Mutating a minibinder against a putative pterin-4-alpha-carbinolamine dehydratase

The target is a putative pterin-4-alpha-carbinolamine dehydratase from the Terrabacteria group.

Target sequence: MSDLSREQCVKPQKGMPPLSGNEVDNLLPLAEGWLVIDSEEVPKLQKTFRFKRYKDALDFVVAVGWAADEQDHHPKITIEYGKVTVEWWTHVINGLHRNDFIMAAKTDEIYRSREDTKPRIS

Starting binder sequence: NPSRSDEPPFGSAEELLRAARAPEAAPFGGFPIIFREGSLELSPEALRWLASARDREEAFQRLARNLEPLRPILEAQ

Predicted structure:
Amino acid sequence: MSDLSREQCVKPQKGMPPLSGNEVDNLLPLAEGWLVIDSEEVPKLQKTFRFKRYKDALDFVVAVGWAADEQDHHPKITIEYGKVTVEWWTHVINGLHRNDFIMAAKTDEIYRSREDTKPRIS
Amino acid sequence: NPSRSDEPPFGSAEELLRAARAPEAAPFGGFPIIFREGSLELSPEALRWLASARDREEAFQRLARNLEPLRPILEAQ
């Protein structure tokens, strides 16, 4: 229904409150497979993506980094062999913003678009 | 082959592992990468650096070159 991946990030203002629990609950279903974690008392969106080839994981990291630069909103990315973990949060408000869900959706779209050779997904 | 400023400063995987275990590990070769518990963490600064490349192919080459010394360690996980 809603396609967060088509939205553009906005510059958050300092002092703006992070999303409430209700607001997160309403958005989280649109970010399928993402979890809300608490790390150092800051809520973040986290998802791990798996890859058969190391090069595909690196291609993914580059693509996410490029999208992050385009939107001026950057994640933490953790690389392991065959998997990449991406975390989104908004530093200036120490919590979650709609931007984080927008970027989560864009991250998902980047991952899905790399799988053009999987006919059984149709 | 120490050829470019985007190359890691460490000469071996063991040196990189040692640095990665330090609390709040320093940026990797002036490049803000942290290696923890068999995984490699890229900061926003590292991502901005990759995005400063002319195109995605150059960004990929920068990333791949910087991670090559760590590849055997990542594979062992």

All structures and binding changes described here are computational predictions, not experimental observations.

1. The starting binder is the first baseline. Mutation L40V alters its second strand, where L40 forms a backbone hydrogen bond with target I79. Per the model, binding moves upward, and this variant becomes the baseline. V40 keeps the same bond, so the contacts do not explain the gain. Valine favors extended conformations and may steady the strand that pairs with the target.

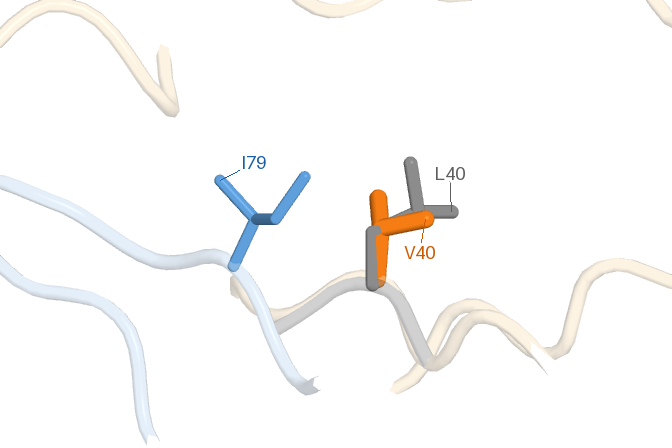
L40V beside target I79, with the old side chain gray, the new one orange and the target residue blue. These views use one predicted model apiece and draw its polar contacts as dashes; the discussion ignores those that don't recur across predictions.

2. Mutation A59L enlarges a residue in the binder's third helix that rests against target V62 and W66. The change seems to hurt predicted binding badly and is discarded. L59 touches the same residues, but binder L42 loses target I79, while binder P44 gains target P75, K76 and W89. The extra bulk probably shifts how the binder sits.

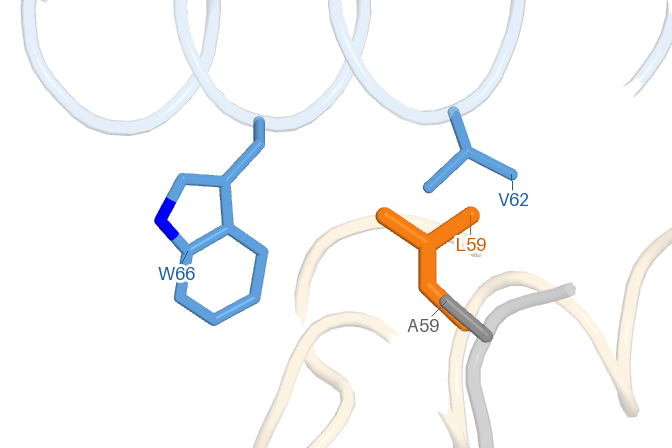
A59L with target V62 and W66.

3. In the same helix, L63A shortens a side chain that meets target L58 and V61. Predicted affinity drops sharply, so L63 stays. A63 only grazes target L58 and V62, and binder R56 and A59 both lose contact with V62. Leucine likely fills a hydrophobic space that a methyl group cannot.

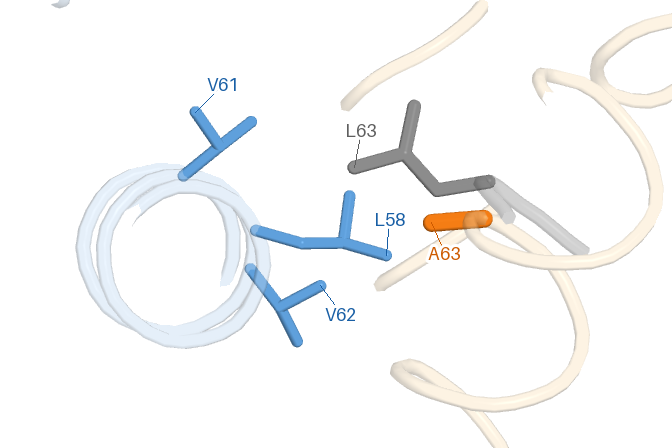
L63A with target L58, V61 and V62.

4. Mutation F60Y adds a hydroxyl to a third-helix ring lying against target K55, L58 and D59. Modelled binding moves neither up nor down appreciably, and the baseline stands. Y60 has the same neighbors, suggesting that the hydroxyl is accommodated but contributes little.

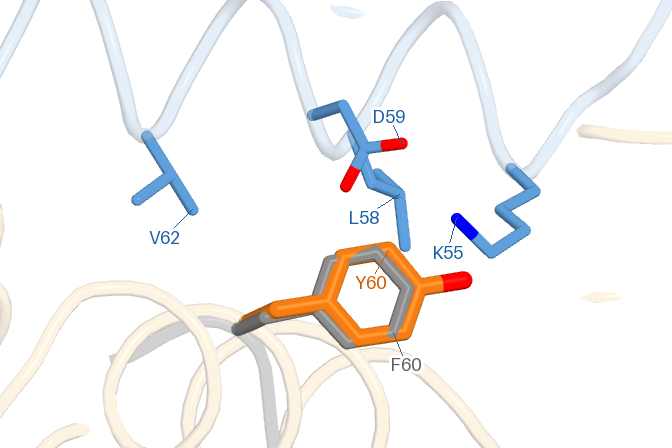
F60Y with target K55, L58, D59 and V62.

5. In the binder's second helix, R48F replaces an arginine that leans on target H74. The change appears to weaken predicted binding and is not kept. F48 still touches H74, so no lost contact accounts for the result. A flexible, positive side chain may better suit a surface that includes the target's acidic D69 and D72.

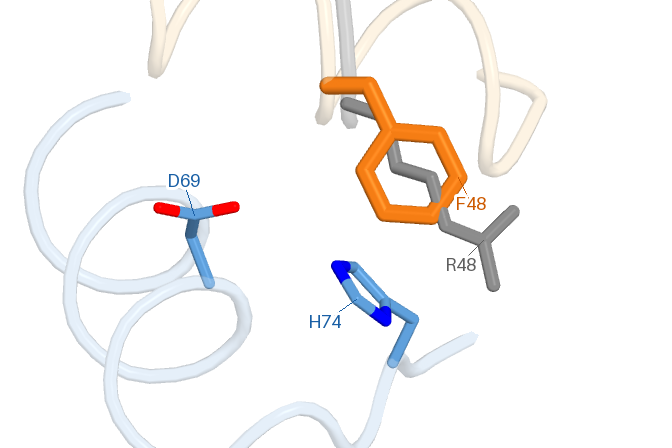
R48F with target D69 and H74.

6. Mutation D55L removes a charge from the loop just before the binder's third helix, where D55 only brushes target W66. Predicted affinity falls steeply, and D55 is retained. The variant cannot be placed on the target with confidence, so its contacts are unknown. Aspartate often caps the start of a helix, and it may support the binder's own shape here.

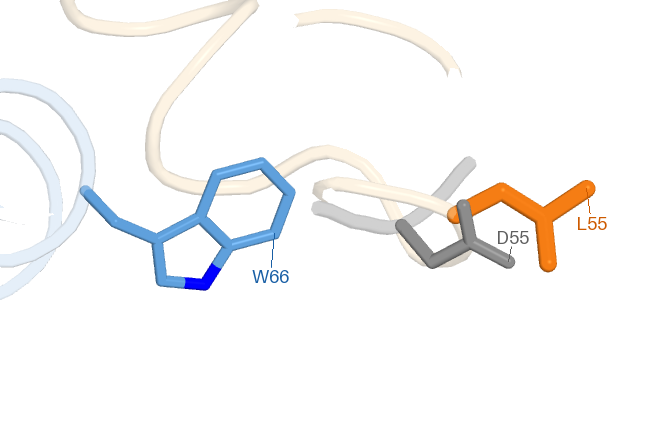
D55L near target W66, with the variant laid onto the baseline's pose.

7. Mutation L47E puts a carboxylate in the second helix, where L47 nestles against target P75 and I77. Per the model, binding moves far below the baseline, and the mutation is dropped. No reliable bound arrangement emerges. The likely cause is the cost of stripping water from a charge to set it against nonpolar side chains.

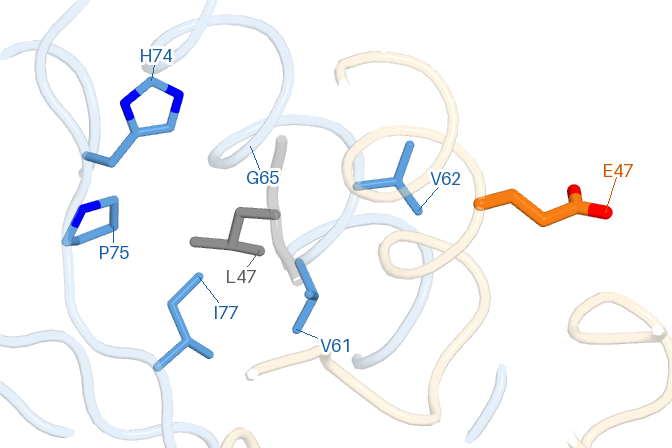
L47E laid onto the baseline's pose, with target V61, V62, G65, H74, P75 and I77.

8. Mutation F60H places a smaller, polar ring where binder F60 meets target K55, L58 and D59. It seems to do little to predicted binding, and F60 remains. H60 lies against K55 and L58 and forms a hydrogen bond with D59. That bond may merely offset the loss of nonpolar surface.

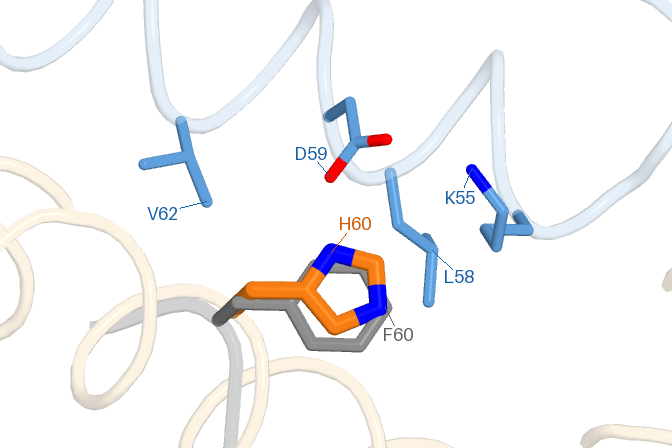
F60H with target K55, L58, D59 and V62.

9. Mutation L47I moves the branch point of the binder side chain that contacts target P75 and I77. Predicted affinity goes up, and the baseline now carries both L40V and L47I. I47 keeps both partners, binder P44 gains target P75, K76 and W89, and binder L42 loses target I79. The same shifts accompanied the unfavorable A59L, so a closer fit of isoleucine itself is a more plausible explanation.

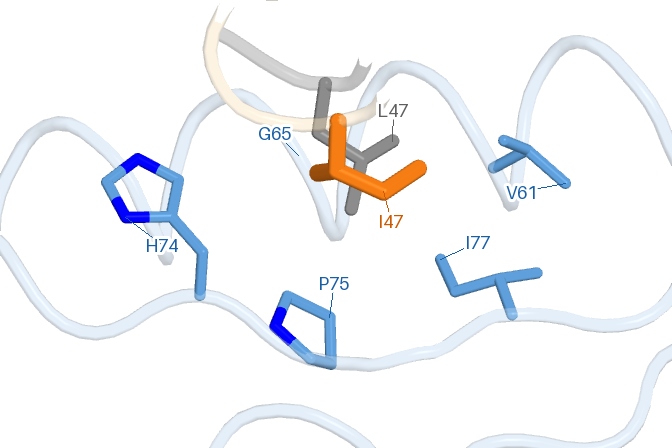
L47I with target V61, G65, H74, P75 and I77.

10. Mutation F60L removes the binder's aromatic ring from beside target K55, L58 and D59. Computed binding stays about level with the new baseline, which is kept. L60 trades target K55 for V62, while binder L74 gains target I79 and binder A59 loses target W66. This position apparently does not need a ring.

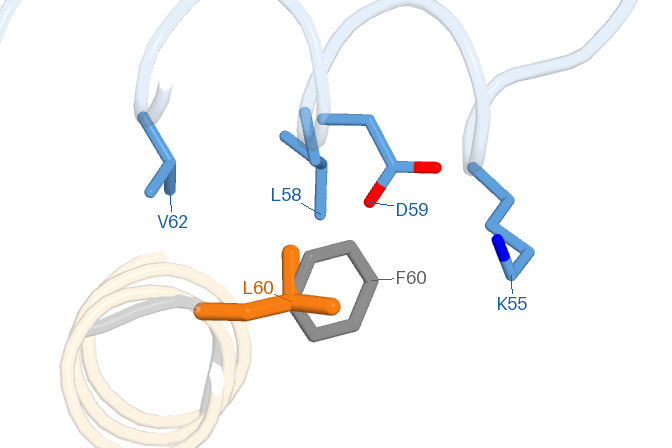
F60L with target K55, L58, D59 and V62.

11. Mutation A59V adds modest bulk where binder A59 faces target V62 and W66. The change seems to cost a great deal of predicted affinity and is rejected. V59 keeps both neighbors, but binder A51 exchanges target W66 for G65, and binder F60 exchanges target D59 for V62. Taken with A59L, this suggests that the helices approach too closely here for a branched side chain.

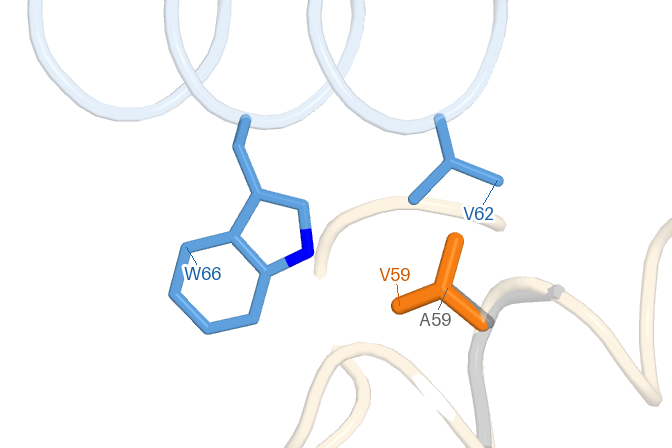
A59V with target V62 and W66.

12. Early in the binder's second helix, P44A replaces a proline touching target H74, P75, K76 and W89. Predicted affinity stays about the same, and P44 is retained. A44 reaches only H74; elsewhere, binder L74 gains target I79 and binder A59 loses target W66. The proline's broader contacts therefore seem to add little.

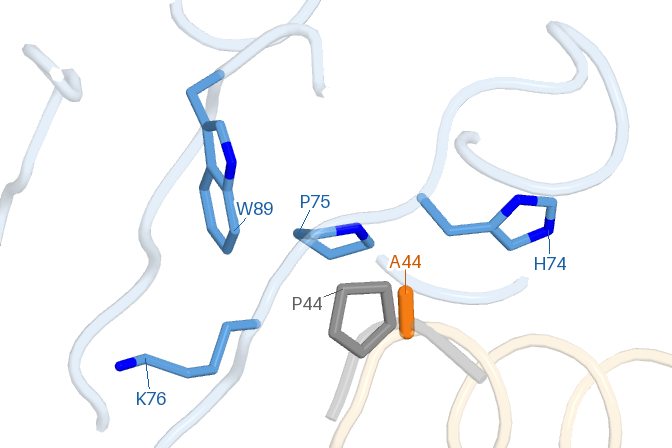
P44A with target H74, P75, K76 and W89.

13. Mutation R54E reverses the charge of a binder loop residue that scarcely reaches target W66. Per the model, binding hardly moves, leaving the baseline in place. E54 is equally peripheral, although binder F60 and L74 pick up target V62 and I79, respectively. The side chain probably faces mostly solvent, where either charge is acceptable.

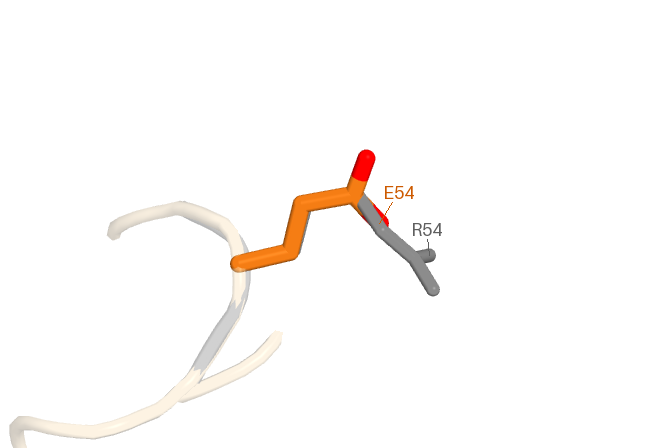
R54E, with no target residue close enough to be drawn.

14. Near the binder's C terminus, A76E alters a residue in glancing contact with target Y81. The change seems to do essentially nothing to predicted binding and is not carried forward. E76 also just skims Y81, and binder F60 and L74 again gain target V62 and I79. The chain end likely leaves room for a charged group.

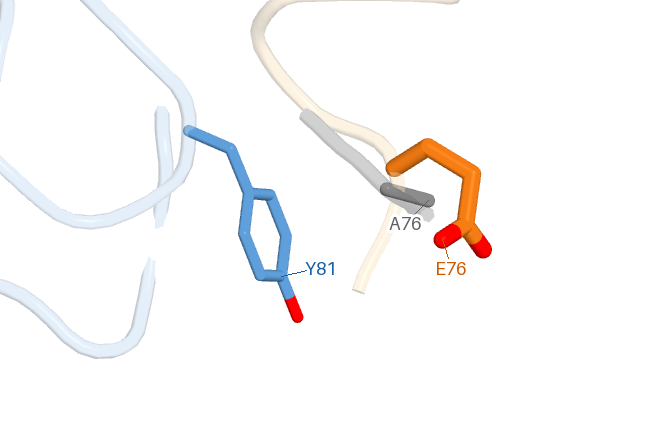
A76E with target Y81.

15. Mutation A51L enlarges a second-helix residue seated against target W66 and D69. Predicted affinity goes down, so A51 stays. L51 contacts target V62 and G65 instead, and binder A59 loses both V62 and W66. The leucine may act as a wedge, lifting that alanine off the target helix.

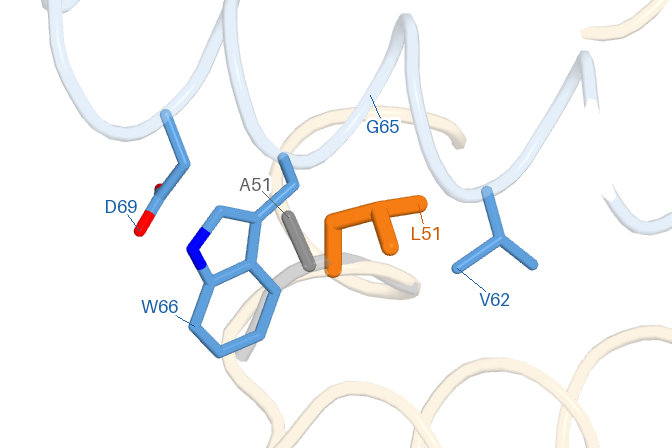
A51L with target V62, G65, W66 and D69.

16. Mutation D55I puts a beta-branched, nonpolar residue in place of the binder's loop aspartate, which lightly touches target W66. Modelled binding moves sharply downward, and the baseline is unchanged. I55 makes no consistent target contact, binder A51 loses target W66, and binder R56 and A59 lose target V62. As with D55L, the result suggests that aspartate helps position the flanking helices.

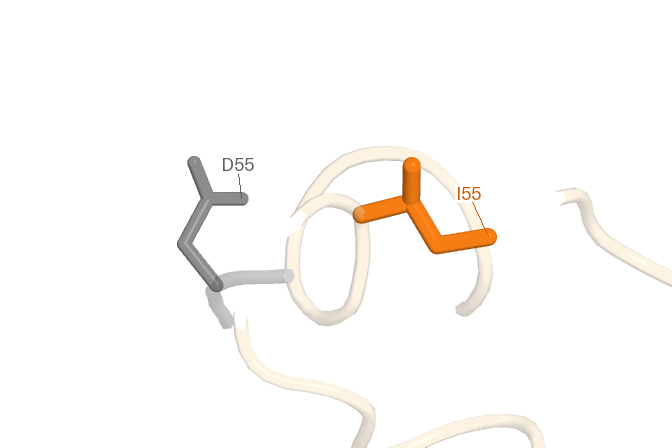
D55I, with the baseline binder laid onto the new pose and no target residue close enough to be drawn.

The best design overall carries L40V and L47I. It is predicted to bind far better than the starting binder, and its interface is modelled with confidence.

Final sequence: NPSRSDEPPFGSAEELLRAARAPEAAPFGGFPIIFREGSVELSPEAIRWLASARDREEAFQRLARNLEPLRPILEAQ

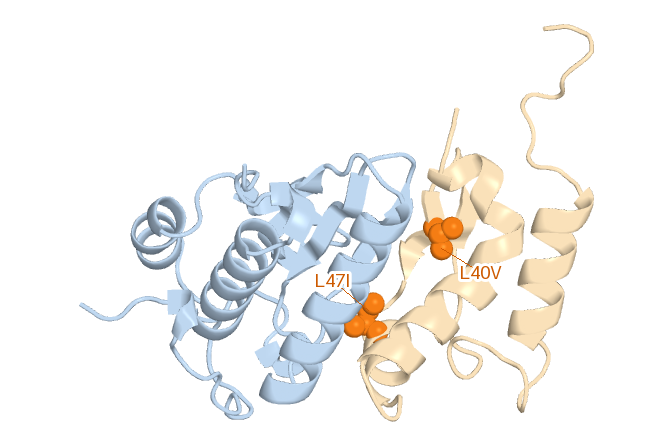
The final complex, with the target pale blue, the binder pale orange and the side chains from L40V and L47I as orange spheres.

The predictions favor a binder that pairs a strand with the target and lays hydrophobic helix faces alongside it. Binder V40 and L42 form backbone hydrogen bonds with target I79 and I77, with valine preferred over leucine at 40, and binder E41 forms a salt bridge with target K76. Position 47 calls for a nonpolar side chain against target P75 and I77, isoleucine being the best tried. Position 63 benefits from leucine's reach toward target L58 and V61.

They also favor small residues at binder A51 and A59, against the target helix bearing V62 and W66, and aspartate at 55. Arginine is preferred to phenylalanine at 48, where it forms a salt bridge with target D72 in the final model. Binder positions 44, 54, 60 and 76 tolerate the substitutions tried. The changes to avoid are added bulk at 51 or 59, a negative charge at 47, truncation at 63, and hydrophobic replacements for R48 or D55.